Mutating an antibody Fv against a bacterial nucleoside diphosphate kinase regulator

The starting design was an antibody Fv that sat across the strands and neighboring loops of its target, a bacterial nucleoside diphosphate kinase regulator. Nothing was measured; all structures and outcomes were computed predictions.

Target: MIKQNVPKEILITEANLKRLEGIIQYAPISNEHQKDNLERLSEDLERATVVDSKDIPPDVVTINSTLQIRDLDSGEEMMFTVVLPSNADVSQGRISLLAPVGSAVVGYRSGDVVEWCVPAGLKRLKIERVLYQPEAAGDLDE

Starting design: VH: QVQLVQSGAEVRKPGASVKVSCKASGDTFTNYLISWVRQAPGQGLEWMGGIILSIGRANYAQAFQGRVTITANESTSTAYMELSSLRSEDTAIYYCAREAGSILSDMYWGAGTLVTVSS VL: DIQMTQSPSTLSASIGDRVTITCRASEGDVEYLAWYQQKPGKAPKLLIYKASNLKSGAPSRFSGSGSGTDFTLTISSLQPDDFATYYCQQQYHVYETFGGGTKLEIK

Backbone model:
């Protein structure tokens, strides 16, 4: 019997969930791909397993985590920190949670493959490693 | 080619602190992970912690939590490791190591800094 | 922290021997595992990254294999320059822990 595919369940802290719900509620939508990506994030949050900050695994992408990804189509790798929109600075590797790649990775873990929408279609990326996570480091003041 | 230049050897008494520096040279990328690794005489390699240079945030091995502080100065591409409440068991060579964001074959090590703790 | 168990701690072998060294992670599906060679008085030198990729310039007699929690470094035909201490390191998680090391000695 073939089982229906179920979207992967993400992990999130109570603090991150509250922040993300607030940010998504007021996010400006300027195009269809941005709308699709934010809708996918909202669906992920609705299905998320909520954990206390002390219990979140260190390989989960949380707000202000630094991670390395690989684009599975091009093979290109990059390292960035996923941040609140107000702290974004692409030249310093700080990518907004509302940006396409930022919205695609939050709540997922090292080894996960995620997808997001761009004008050229769906892009696939692999989360290679989480190099810094505030919760693991005890840096919870954001 | 990237080089990691570490500060010179240190001698300290038990109960003191020591701070070792590690300057990365040879490129201008700010998305580096700098790790600190120590090796006591006749012993293995022990990862102490690491810092993302561009954000100045560090992770620590559980064994060193509370005693080690890793910091960075992004403008000088320099990482620092400070170990407090020194004991004779902390006598070791302290290495820094750097990996870049697309990393794995681009691991670079400093020459090490000997820290001697004796009364 | 992920614990890395490396064995054996000491290995005696002769030139020309095939040598294997193992490393086990306490948990996880570790993909990012490095192998280092270290000679006395020197910093560690990367041999293998991402479990099975040989570092450019490293001798082809070195190979890495394994996945999940179990990993192996193999030297196909031991040479005089290979007598050293070898370490594995997991680089998968936030914490980048080392194995205890394997000292490879001449028999």

Numbering is sequential along each chain, and residues without a chain label belong to the target. Heavy-chain Glu99 and light-chain Glu96 formed salt bridges with Arg129. The second heavy-chain binding loop covered Thr66, Leu131 and Tyr132, while the third light-chain loop reached Pro58 and Asp59. Each step mutated the best design so far, called the parent.

The first step was heavy-chain Thr30→Leu + light-chain His93→Phe. The threonine had no stable contact, and the histidine rested on Asp59. The predicted effect on binding was strongly unfavorable. No reliable pose emerged, so contacts could not explain it.

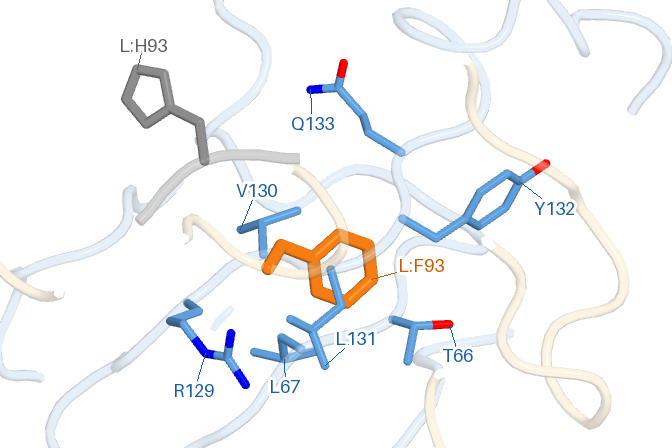
Light-chain His93→Phe overlaid on the parent's pose near Arg129 and Val130, with the old side chain gray, the new orange and target residues blue. Throughout, dashed lines are the polar contacts of just the one model drawn; a bond that most other predictions lack is treated as absent in the text.

Next came heavy-chain Arg57→Lys + light-chain Tyr32→Lys. The arginine touched Tyr132 and paired with Asp139; the tyrosine hydrogen-bonded to Glu128 and touched Arg129. Judged against the parent, the pair diminished predicted binding. Light-chain Lys32 formed a salt bridge with Glu128, but those to Asp139 and Lys126 disappeared, perhaps outweighing it.

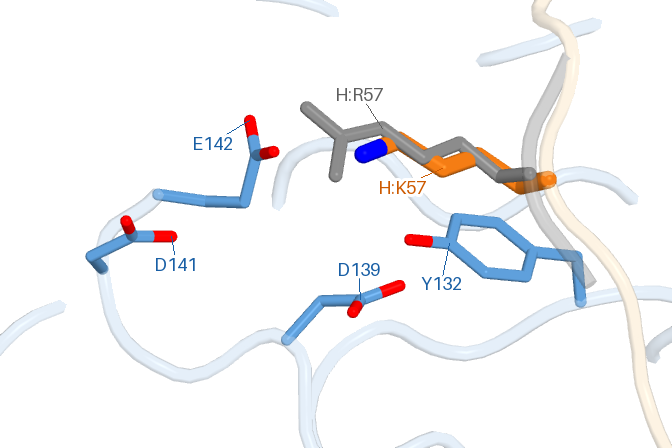
Heavy-chain Arg57→Lys beside target Tyr132, Asp139 and Glu142.

Heavy-chain Asn31→Arg + Arg57→Lys repeated one mutation and also replaced an asparagine bonded to the Met79 backbone. Modelled binding rose, and this became the parent. Heavy-chain Arg31 still touched Met79 and reached the Ser91 backbone, the lysine paired with Glu142, and the third heavy-chain loop gained hydrogen bonds to Glu77. These polar contacts may have helped, though neither mutation was tested alone.

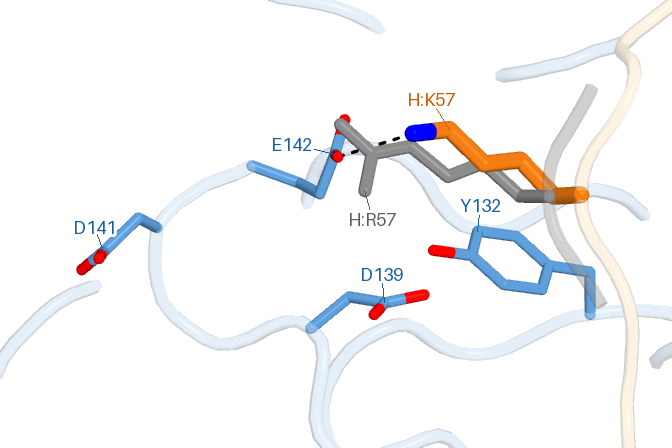
Heavy-chain Arg57→Lys with target Tyr132, Asp139 and Glu142.

Light-chain Asp29→Leu + Tyr95→Lys replaced an aspartate without a steady partner and a tyrosine that lay on Pro58 and bonded to the Ala136 backbone. This left predicted binding about as it was, and the parent stayed. The lysine only grazed Ala136, but a new salt bridge from light-chain Lys50 to Glu128 may have compensated.

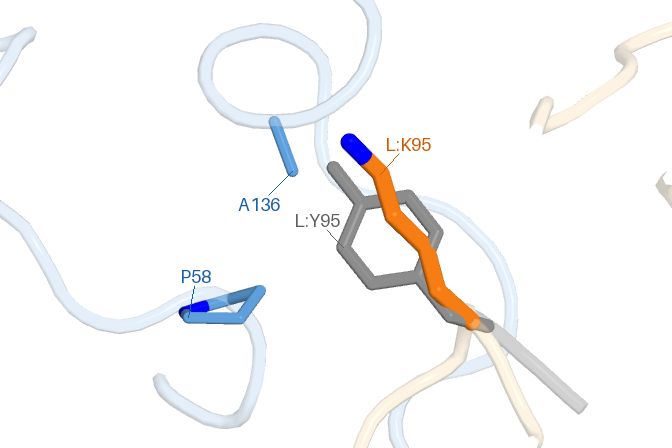
Light-chain Tyr95→Lys near target Pro58 and Ala136.

Light-chain Asp29→Met + Tyr32→Leu changed the same aspartate and the tyrosine on Glu128 and Arg129. By the model's reckoning, the variant bound about as well as the parent, which was retained. The methionine found no partner and the leucine touched only Arg129, suggesting that the tyrosine's hydrogen bond was dispensable.

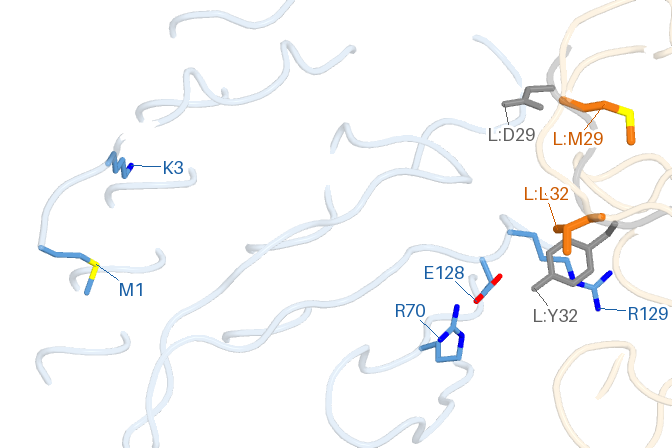
Light-chain Asp29→Met + Tyr32→Leu with target Arg70, Glu128 and Arg129.

Light-chain Tyr32→Arg + Lys50→Arg revisited that tyrosine, along with a lysine near Arg70 and Lys126. The prediction was greatly reduced binding. The arginines paired with Glu128 and Glu77 but sat near Arg129 and Arg70, and heavy-chain Ile103 lost Glu77. Because acids and bases are neighbors here, a new salt bridge probably brought repulsion with it.

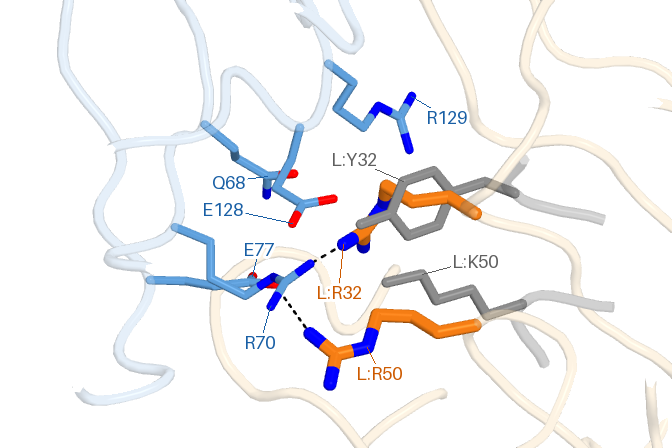
Light-chain Tyr32→Arg + Lys50→Arg among target Arg70, Glu77, Glu128 and Arg129.

Heavy-chain Ile55→Thr + light-chain Val94→Pro altered an isoleucine on Thr66 and Tyr132 and a valine lying along Val130 to Tyr132. The computed effect was favorable, and both were carried forward. The threonine made only glancing contact, while the proline settled on Pro58. Proline restricts the backbone and may have steadied the loop, though its share of the gain is unknown.

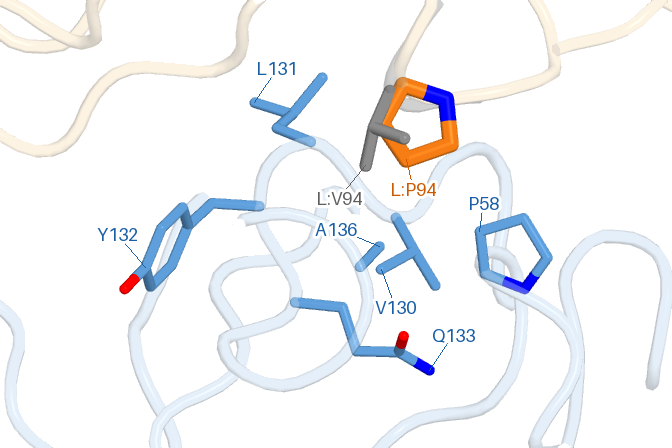
Light-chain Val94→Pro near target Pro58, Val130 and Tyr132.

In heavy-chain Ala58→Met + light-chain His93→Arg, the alanine had skimmed Tyr132 and Ala137, and the histidine had leaned on Pro58. Relative to the parent, predicted binding was much diminished. The methionine added little. The arginine kept Pro58 but approached Arg109, and light-chain Glu96 lost its salt bridge to Arg129, suggesting an electrostatic cost.

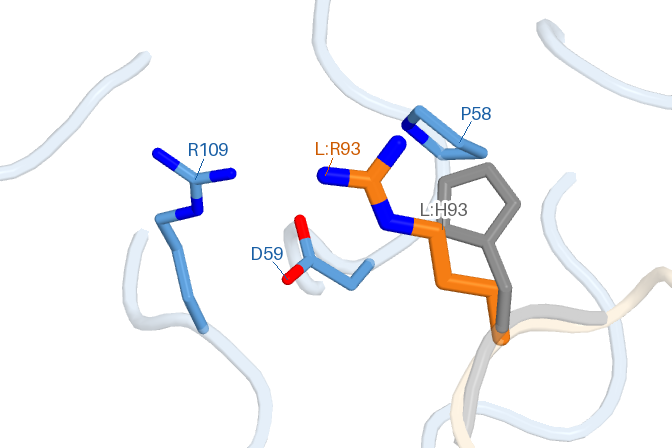
Light-chain His93→Arg with target Pro58, Asp59 and Arg109.

Heavy-chain Asn59→Tyr + light-chain Pro94→Tyr replaced an asparagine bonded to the Leu131 backbone and the proline on Pro58. Modelled binding dropped sharply. The heavy-chain tyrosine made no lasting contact, the light-chain one met Ala137, and the antibody shifted, as though the rings did not fit.

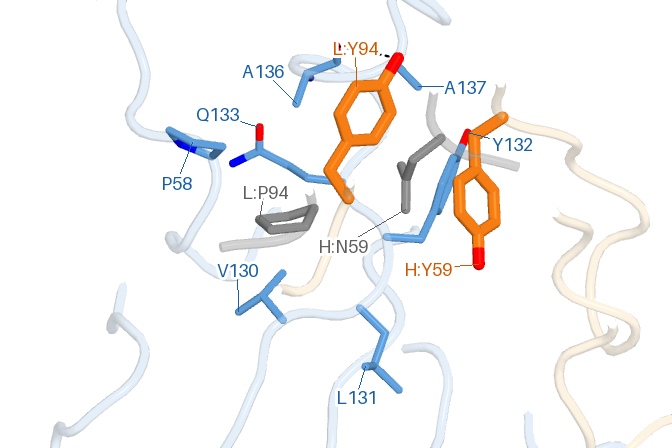
Heavy-chain Asn59→Tyr + light-chain Pro94→Tyr near target Pro58, Leu131 and Ala137.

Heavy-chain Ile103→Pro + light-chain Val30→Leu followed. The isoleucine touched Gln68 and Glu128, and its backbone hydrogen-bonded to Glu77; the valine had no regular partner. The pair weakened predicted binding. Neither new residue engaged the target, and proline's lack of an amide hydrogen may explain the lost bond.

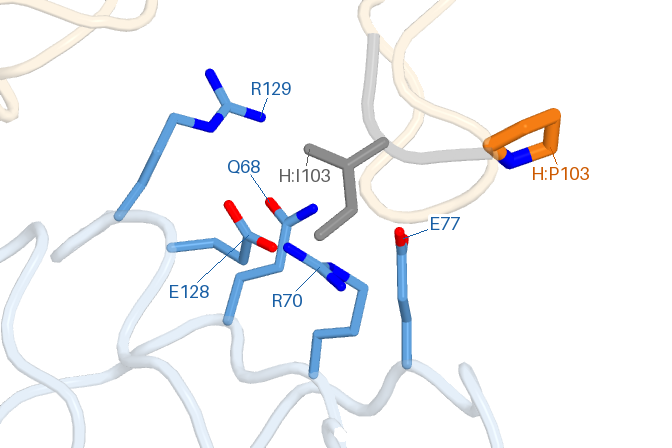
Heavy-chain Ile103→Pro beside target Gln68, Glu77 and Glu128.

Heavy-chain Ile52→Val + light-chain His93→Gly shortened an isoleucine on Thr66 and Leu131 and removed the ring on Pro58. The model rated this variant a stronger binder, making it the parent. The valine kept both contacts, and the glycine backbone hydrogen-bonded to Arg129. Losing the side chain plausibly let the loop fit closer, although the valine may also have contributed.

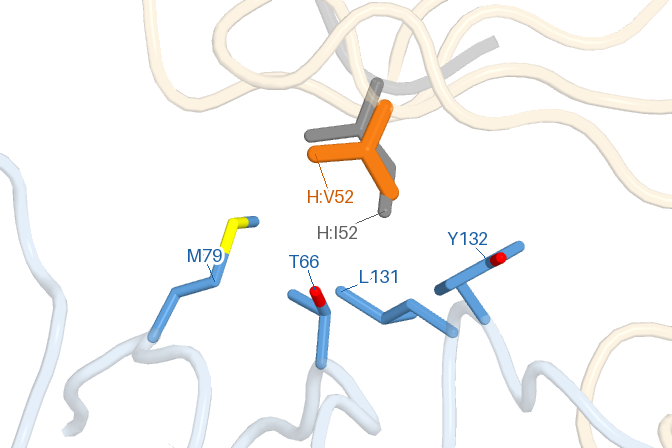
Heavy-chain Ile52→Val with target Thr66, Met79, Leu131 and Tyr132.

Heavy-chain Leu33→Phe + Ile103→Val changed a leucine that brushed Arg129 and Leu131 and an isoleucine now resting on Gln68. The prediction was essentially unchanged binding, so neither was kept. The phenylalanine met Leu131 and the valine Glu128, apparently an even trade.

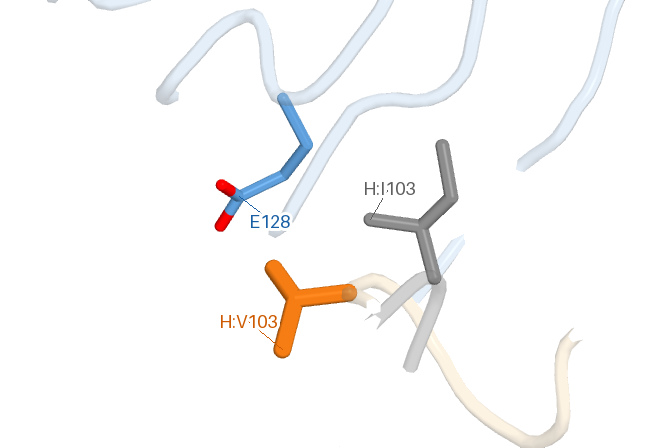
Heavy-chain Ile103→Val near target Glu128, with the parent overlaid on the variant's pose.

Light-chain Tyr92→Phe + Gly93→Glu altered a tyrosine on Pro58 and Asp59 and the glycine bonded to Arg129. The computed effect was highly unfavorable. The phenylalanine kept only Asp59, the glutamate hardly engaged, and backbone bonds from light-chain positions 93 and 94 to Arg129 vanished. The added side chain may have displaced the loop.

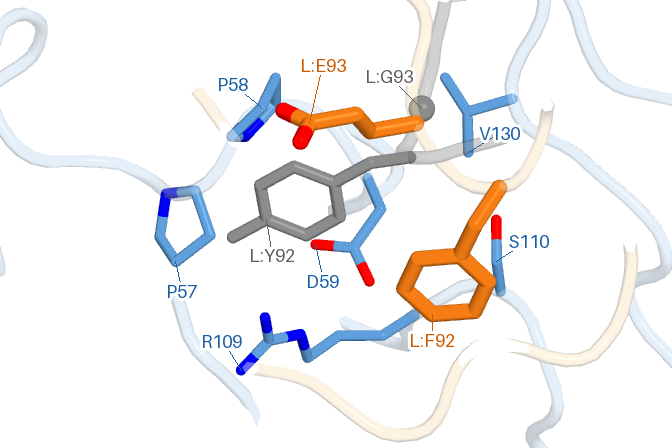
Light-chain Tyr92→Phe + Gly93→Glu near target Pro58, Asp59 and Val130.

Light-chain Gly93→His + Tyr95→Gln replaced that glycine and the tyrosine on Pro58 and Ala136. Compared with the parent, predicted binding was diminished. The histidine touched Pro58 and Asp59 without the Arg129 bond, and the glutamine made only faint contact. Either loss could have mattered.

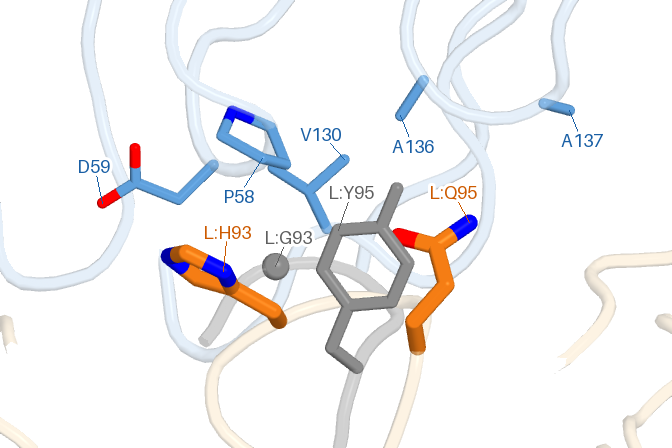
Light-chain Gly93→His + Tyr95→Gln with target Pro58, Asp59 and Ala136.

Heavy-chain Arg31→Asn + light-chain Tyr32→Ser exchanged the arginine on Met79 and Ser91 and the tyrosine on Glu128. Modelled binding held roughly steady, and the parent remained. The asparagine scarcely reached Met79 and the serine had no stable contact, suggesting that neither larger side chain was essential.

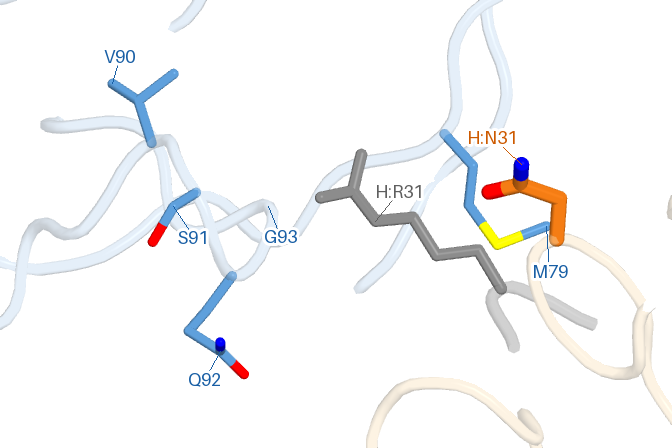
Heavy-chain Arg31→Asn beside target Met79 and Ser91.

The best design carried heavy-chain Asn31→Arg + Ile52→Val + Ile55→Thr + Arg57→Lys and light-chain His93→Gly + Val94→Pro. It was predicted to bind far better than the start, with a confidently modelled interface.

Best design: VH: QVQLVQSGAEVRKPGASVKVSCKASGDTFTRYLISWVRQAPGQGLEWMGGIVLSTGKANYAQAFQGRVTITANESTSTAYMELSSLRSEDTAIYYCAREAGSILSDMYWGAGTLVTVSS VL: DIQMTQSPSTLSASIGDRVTITCRASEGDVEYLAWYQQKPGKAPKLLIYKASNLKSGAPSRFSGSGSGTDFTLTISSLQPDDFATYYCQQQYGPYETFGGGTKLEIK

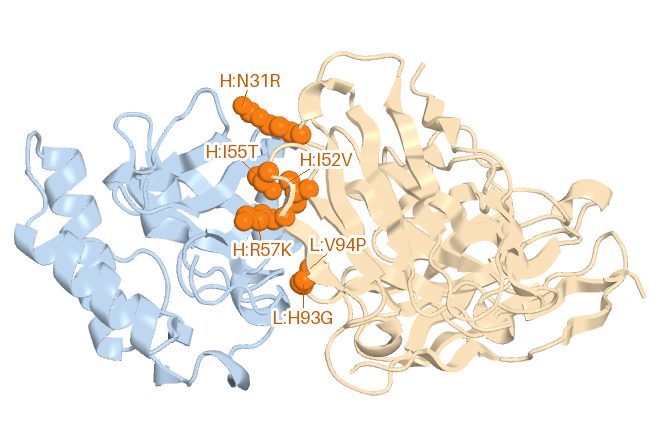
The whole final complex, with the target pale blue, the binder pale orange and mutated side chains as orange spheres.

For this target, the predictions favored surrounding Arg129 with acids at heavy-chain 99 and light-chain 96, neither of which was varied, and with backbone hydrogen bonds from light-chain Gly93 and Pro94. The favored heavy chain placed an aliphatic residue at 52 on Thr66 and Leu131, lysine at 57 and asparagine at 59 on Tyr132, and isoleucine or valine at 103. Light-chain 32 tolerated tyrosine, leucine or serine.

Since mutations came in pairs, preferences at single positions remain inferences. With that caution, the predictions argued against bulky or charged residues at light-chain 93, positive charge at light-chain 32, proline at heavy-chain 103, and tyrosines together at heavy-chain 59 and light-chain 94.